# Side-chain replacements in a minibinder against methylated-DNA--protein-cysteine methyltransferase

The target, methylated-DNA--protein-cysteine methyltransferase from Actinomycetes: MDSPIGPLTLLASPRGLTHILFGAGESTDSPIVTQTQRELEEYFAGRRQEFTVPLDWGAATGFRHRVQRHLLSIEYGQTSHYGEIAAALGKPGAARAVGSGCRTNPLPIVVPCHRVLRADGSLGGYAGGLAAKEYLLGVEGLHLAVPHRS

The starting design, a 72-residue helical minibinder: DRRYQEVLRRARRFFRVLLEAGVEEAADEFLREMQRLLRERRSAEEILAVMRRFRDRVGGVVGEELERIINQ

Predicted complex (target, then binder):
Amino acid sequence: MDSPIGPLTLLASPRGLTHILFGAGESTDSPIVTQTQRELEEYFAGRRQEFTVPLDWGAATGFRHRVQRHLLSIEYGQTSHYGEIAAALGKPGAARAVGSGCRTNPLPIVVPCHRVLRADGSLGGYAGGLAAKEYLLGVEGLHLAVPHRS
Amino acid sequence: DRRYQEVLRRARRFFRVLLEAGVEEAADEFLREMQRLLRERRSAEEILAVMRRFRDRVGGVVGEELERIINQ
């Protein structure tokens, strides 16, 4: 699907959405993808804050998966920091590993890894690129107070 | 549906409170139940009913905070 942050490819199983990929590709032909497309269009238009499409994590396990599930606790229009998530998961000092969990998030936007910042308020990184991360934060009414670090 | 989105917003806050309280097993089960309700296209009232069951299970001071979220 086309979007303000470039083309997105949507993959689903019968149980739920499995991937949102940055870039053009062949999306799964399913009602789940149709629902995801509609909800993303509403989100980008500022008309949707909560997604109702079911997610399918598959056999995902481990710390990376715990990071990605924790992202679901971050509300629309709010942010968290890599170090805070690391501490909340019982591994203070693992902010780098939290960053890796965010960058490998299979379900960006719906699982809101774009809401995670560095402690100084700078962007950090994003799998879709920093312009996309900044755009998503802008949809949610957030503006950066300090220059980001690449 | 504005009401449905509001109830999901409360469910997200509910999940955050469970995580912050350190009841990680309950938080994981709650998230799985929310995903099941979404997959089965269950109503906002059914989502609230699940939230009430987890509030009662957790109880105490955390349960009181969860109650406030349910009734927002």

The site combines a target loop running from Arg48 to Leu55 with a helical stretch carrying Arg66, Arg69, His70, Leu72 and Ser73, followed by Glu75. The binder lays its first two helices across this surface. All structures and binding outcomes here are computed predictions, with no affinity measurements behind them.

## Round 1: R12K+V23L

Binder Arg12, on helix 1, forms a salt bridge with target Glu50, hydrogen-bonds to the Leu72 backbone and rests against Ser73 and Glu75, near the like-charged Arg115. Binder Val23, in a loop, makes no lasting contact.

The variant has higher predicted affinity than the starting design and is carried forward. Lys12 keeps the same partners, suggesting that either long cation can serve, while Leu23 stays off the target. The contacts do not explain the gain.

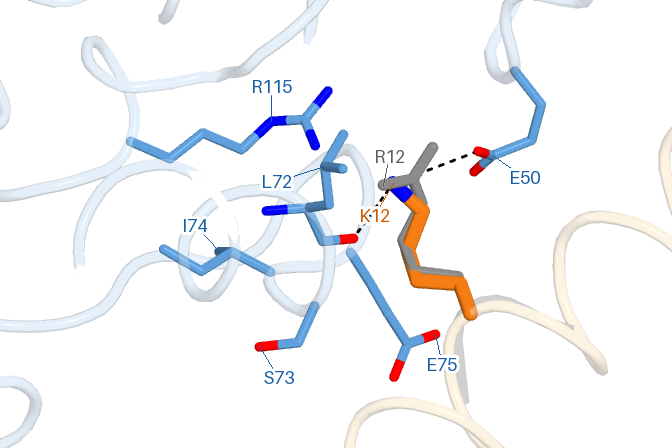
R12K beside target Glu50, Leu72 and Glu75, with the old side chain gray, the new one orange and target residues blue. Here and below, any dashes link polar atoms that lie close in one sampled model; the text goes by what most predictions agree on, which may be fewer bonds.

## Round 2: Q5L+E6D+K12R

On helix 1, Gln5 hydrogen-bonds to the backbone of target Glu50, Lys12 pairs with that residue's carboxylate, and Glu6 has no regular partner.

Relative to the best design so far, these replacements seem to disfavor the modelled complex, and they are dropped. Leu5 only brushes the target loop, and binder Leu8 and Arg9 lose contacts there, although Arg12 keeps the salt bridge. A looser hold on the loop may be responsible, but no single replacement can be blamed.

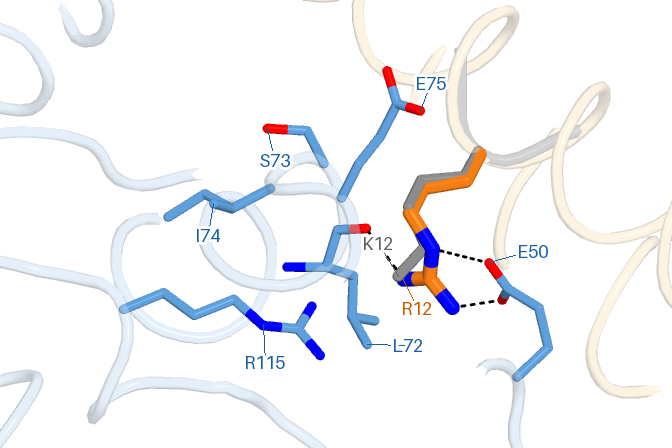
K12R with target Glu50, Leu72 and Arg115.

## Round 3: Q5E+K12R+Q35R

Binder Gln5 and Lys12 both engage target Glu50, while Gln35, on helix 2, hydrogen-bonds to the backbone of target Leu55.

With these changes, the binder is predicted to hold the target far more loosely. It shifts position, Arg35 reaches the backbone of target Phe51 and Val53, and Glu5 disengages. Repulsion between Glu5 and target Glu50 could contribute, as could the longer side chain at 35.

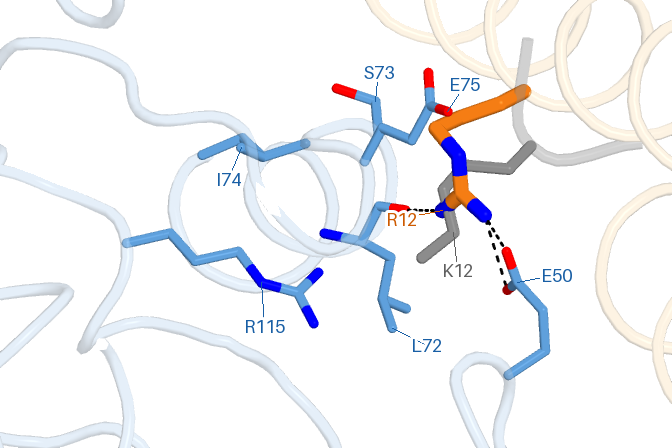
K12R near target Glu50, Ser73 and Glu75.

## Round 4: F15T+D28Q

Phe15, on helix 1, lies against target Arg69, Leu72 and Ser73. Asp28, on helix 2, forms a salt bridge with the same arginine.

On this target, the pair is a large predicted impairment, and no reliable bound arrangement emerges. Removing both an aromatic surface and a complementary charge around target Arg69 is the likely cause, though their shares cannot be separated.

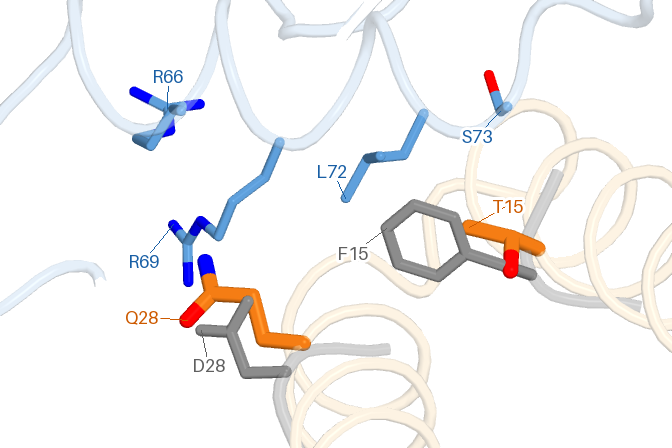
F15T+D28Q with target Arg66, Arg69, Leu72 and Ser73.

## Round 5: K12Y+R16I+E24Q

Binder Lys12 pairs with target Glu50, and binder Arg16 hydrogen-bonds to the backbone of target Ser73. Glu24, on helix 2, pairs with target Arg66.

The variant's computed affinity is far lower than that of the best design so far. Its placement is too uncertain to assign contacts. All three replacements remove a charge, so the loss of complementary polar interactions is a reasonable explanation.

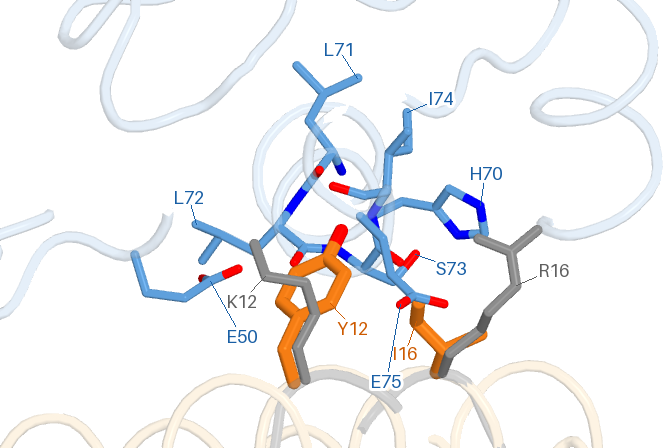
K12Y+R16I, overlaid on the earlier design's pose, with target Glu50, Ser73 and Glu75.

## Round 6: F15T+R16T+D28E

Binder Phe15 and Asp28 meet at target Arg69, while binder Arg16 holds target Ser73.

Compared with the best design so far, this set is predicted to strongly disfavor complex formation, and the binder finds no convincing position. Glu28 preserves the negative charge this time, which casts suspicion on the small, polar Thr15 shared with round 4. The other replacements may still contribute.

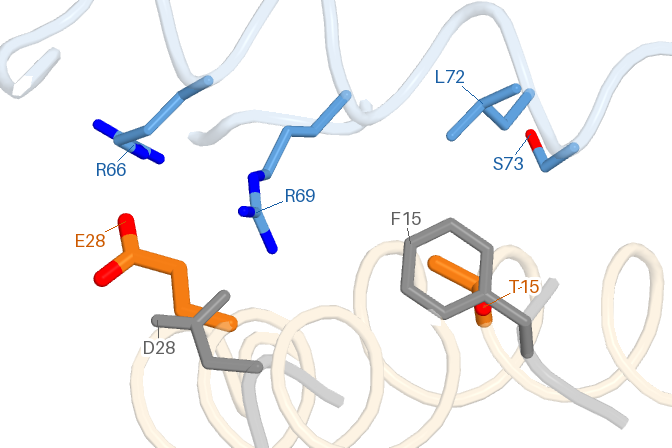
D28E+F15T beside target Arg66, Arg69 and Leu72.

## Round 7: Q5E+A11S+K12R

Binder Gln5 and Lys12 contact target Glu50. Ala11, on the same helix, makes no persistent contact.

This binder is expected to bind much more loosely. Glu5 now sits against target Glu50 without the backbone hydrogen bond, Arg12 retains its salt bridge, and Ser11 stays off the target. Two neighboring carboxylates are a plausible penalty, and serine may also weaken the helix.

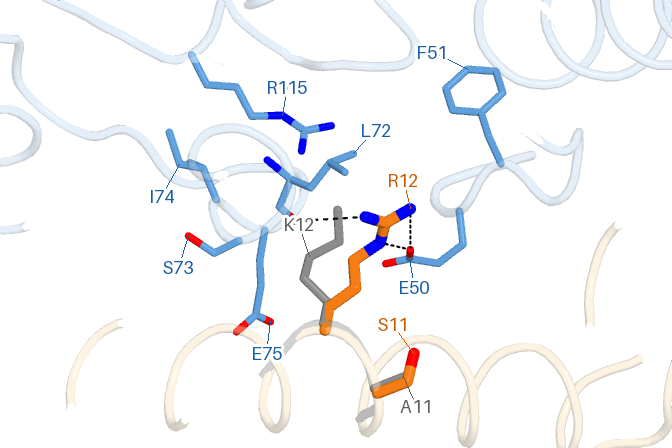
K12R+A11S with target Glu50, Phe51 and Leu72.

## Round 8: K12R+R32A+V62T

The parent is still the round 1 design, with Lys12 paired to target Glu50. Neither Arg32 on helix 2 nor Thr62's predecessor, Val62 on helix 4, touches the target consistently.

The prediction is a probable improvement, and this becomes the best design so far. Arg12 keeps lysine's interactions and adds packing against target Leu72, while binder Gln5 and Leu38 regain contact with target Arg48 and Pro54, respectively. Ala32 and Thr62 remain off the interface. Arg32 lies near target Arg69 in the starting model, so removing its charge may help, but that effect is not isolated.

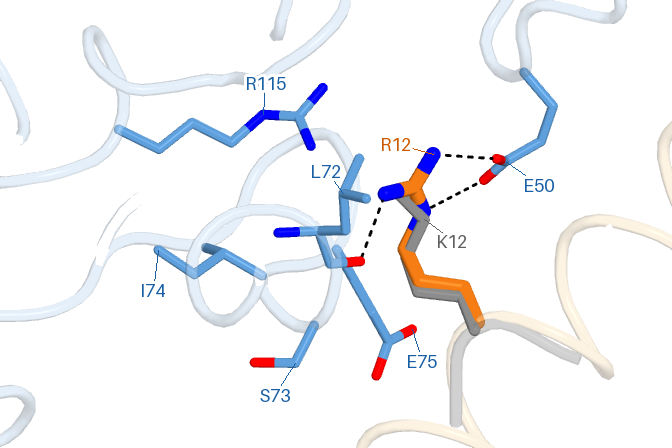
K12R among target Glu50, Leu72, Ser73 and Glu75.

## Round 9: F15Y+L19S+L31F

Phe15 on helix 1 and Leu31 on helix 2 together cover target Arg69 and Leu72. Binder Leu19 rests on target His70.

This variant has lower predicted affinity than the best design so far and is set aside. Tyr15 hydrogen-bonds to target Arg69 but leaves Leu72 and Ser73, while Ser19 gives up target His70 and Phe31 reaches target Trp57. Binder Arg12 also loses its bond to the target Leu72 backbone. The new contacts apparently fail to repay the disturbed packing.

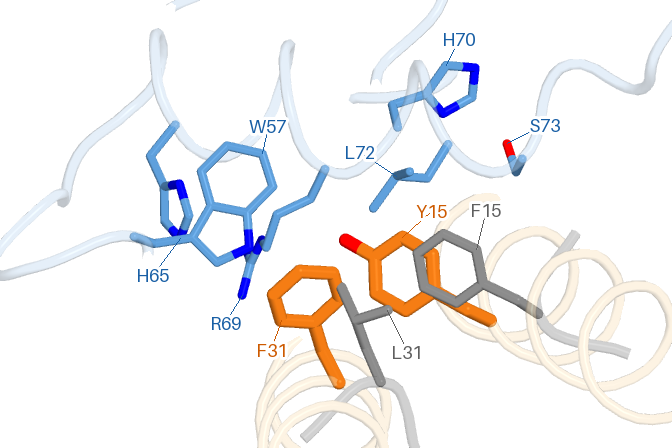
L31F+F15Y with target Trp57, Arg69 and Leu72.

## Round 10: Y4R+R39S

Tyr4, early in helix 1, lies on target Thr52. Arg39, late in helix 2, lies against target Pro54 and Arg15, despite sharing the latter's charge.

Relative to the best design so far, the pair seems to heavily disfavor the modelled complex. Both new side chains merely graze those partners. The lost packing probably outweighs any relief of repulsion near target Arg15.

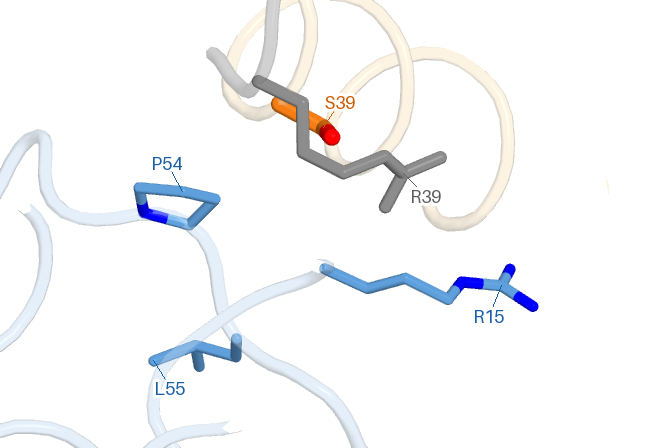
R39S beside target Arg15, Pro54 and Leu55.

## Round 11: Q5E+R12Q+F15Y

Binder Gln5 bonds to the backbone of target Gln49 and Glu50. Binder Arg12 links target Glu50 to Leu72, and binder Phe15 covers the adjoining helical patch.

Here the binder is predicted to bind far more weakly, with no dependable docking geometry. Adding an acid and removing a cation near target Glu50 is probably costly, and the tyrosine hydroxyl may compound it.

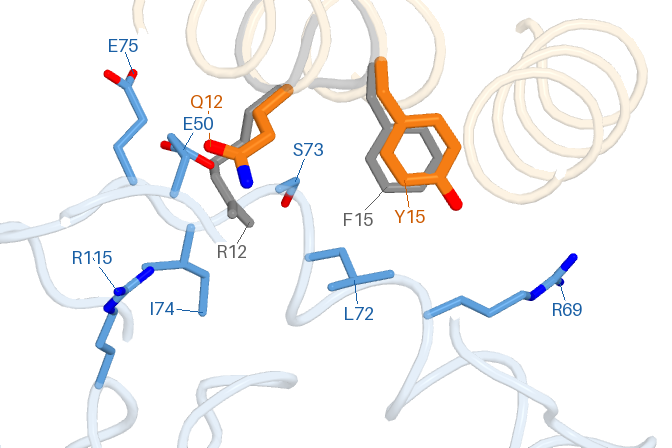
R12Q+F15Y, superimposed on the earlier design's pose, with target Glu50, Arg69 and Leu72.

## Round 12: R3Y+Q5L+V17A

All three positions lie on helix 1. Only Gln5 steadily engages the target, touching Arg48 and bonding to the backbone of Gln49 and Glu50.

The computed outcome is a probable improvement, and all three replacements are kept. Leu5 only skims target Arg48, Glu50 and Thr52, while Tyr3 and Ala17 make no lasting contacts, so the interface does not explain the gain. Alanine may stabilize the helix better than valine. Q5L also appears in the round 2 setback, so leucine looks tolerable here without being demonstrably helpful.

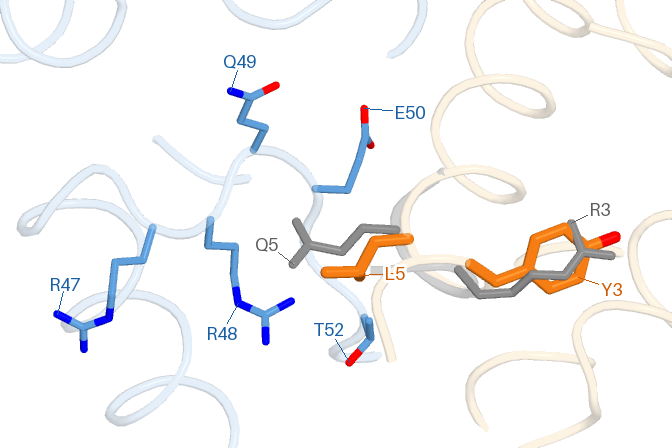
Q5L+R3Y with target Arg48, Gln49, Glu50 and Thr52.

## Round 13: R13W+F15L+L31M

Binder Arg13 forms a salt bridge with target Glu75, and binder Phe15 and Leu31 share target Arg69 and Leu72.

The variant's predicted affinity falls far below that of the best design so far. Trp13 hydrogen-bonds to target Glu75 but cannot pair with its charge, Leu15 scarcely reaches the patch, and Met31 adds target Trp57. Hydrophobicity alone may be insufficient at 15, although the missing salt bridge could matter as much.

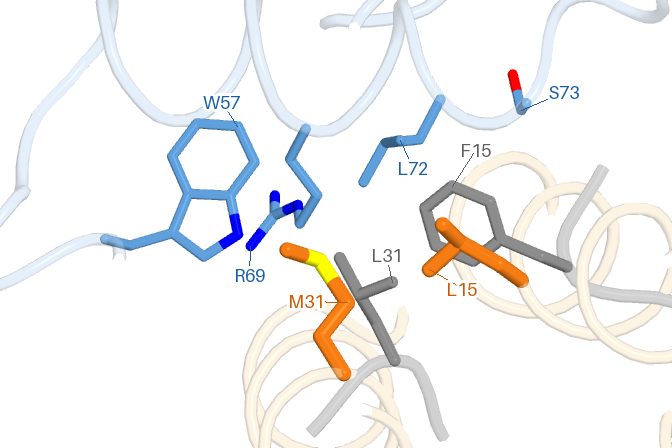
L31M+F15L beside target Trp57, Arg69, Leu72 and Ser73.

## Round 14: R12S+R13K+F15S

Binder Arg12 and Arg13 pair with target Glu50 and Glu75, respectively, and binder Phe15 sits on the target helix.

Against the best design so far, these replacements are predicted to sharply disfavor association, leaving no well-defined complex. Lys13 conserves its charge, so the two serines, which strip large side chains from the middle of the interface, are the likelier cause.

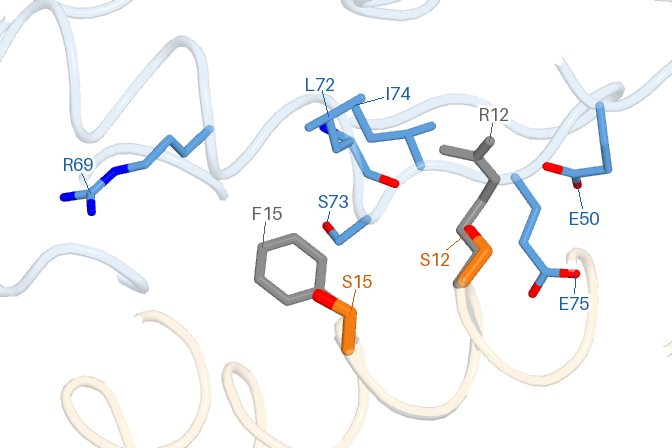
R12S+F15S, placed on the earlier design's pose, with target Glu50, Arg69 and Glu75.

## Round 15: L8S+Q35F+L38Q

These binder residues line the target loop: Leu8 touches Thr52, Leu38 touches Thr52 and Pro54, and Gln35 bonds to the Leu55 backbone.

The resulting binder is expected to hold on much less tightly. It moves, bringing Phe35 against target Leu142, with Ser8 and Gln38 only glancing off that segment. Losing both nonpolar packing and a backbone hydrogen bond probably releases the original loop.

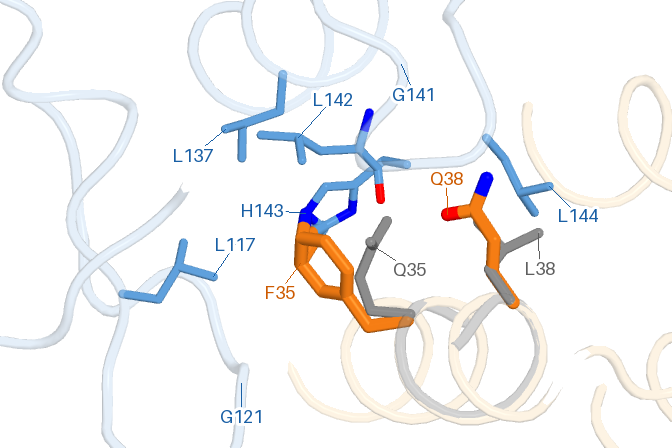
Q35F+L38Q, with the old binder overlaid on the new pose, near target Gly141, Leu142 and His143.

## Round 16: L5E+L19Y

At opposite ends of helix 1, Leu5 brushes the target loop around Glu50 and Leu19 rests on target His70.

On this target, the pair amounts to a large predicted impairment. Glu5 bonds to the backbone of target Gln49 and presses against Glu50, while Tyr19 keeps target His70 and adds Leu89. However, binder Leu8 loses target Thr52, and binder Arg16 loses its bond to target Ser73. An acid near target Glu50 is again suspect, though the bulkier Tyr19 may contribute.

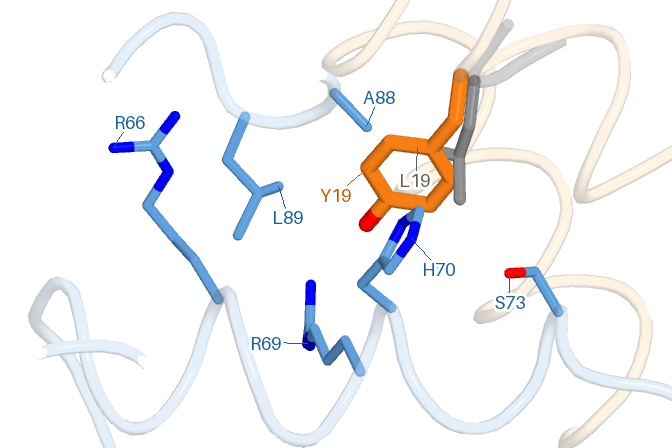
L19Y with target Arg69, His70 and Leu89.

## The resulting design

The best design overall comes from round 12: DRYYLEVLRRARRFFRALLEAGLEEAADEFLAEMQRLLRERRSAEEILAVMRRFRDRVGGVTGEELERIINQ

It carries R3Y+Q5L+V17A+V23L+R32A+V62T and is predicted to bind far better than the start, with a confidently modelled interface. None of these side chains makes a firm target contact, so any benefit from them is probably indirect.

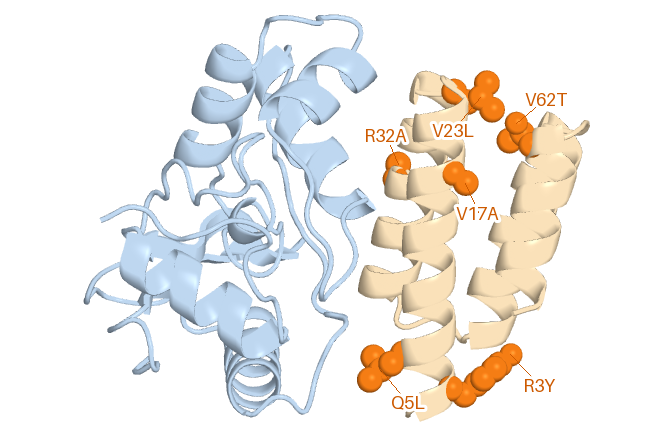
The whole final complex, with the target pale blue, the binder pale orange and side chains that differ from the start as orange spheres.

## What this target wants from a binder

The predictions favor a long cation at binder position 12, arginine or lysine, joining target Glu50 to the Leu72 backbone. Beside it they favor Phe15, supported by Leu31 and Leu19, over the target's Arg69, His70, Leu72 and Ser73. Around this center, binder Arg13 and Arg16 engage target Glu75 and Ser73, and binder Glu24 and Asp28 complement target Arg66 and Arg69.

Along the target loop, the favored design keeps binder Tyr4, Leu8, Leu38 and Arg39 for packing around Thr52 and Pro54, and the amide of binder Gln35 for the Leu55 backbone. Position 5 accepts glutamine or leucine.

The predictions argue against glutamate at 5, an uncharged residue at 12, replacing Phe15, and trading the interface leucines for polar side chains. Every variant with such a change fares worse, although each carries other replacements too, so these remain inferences from combined changes.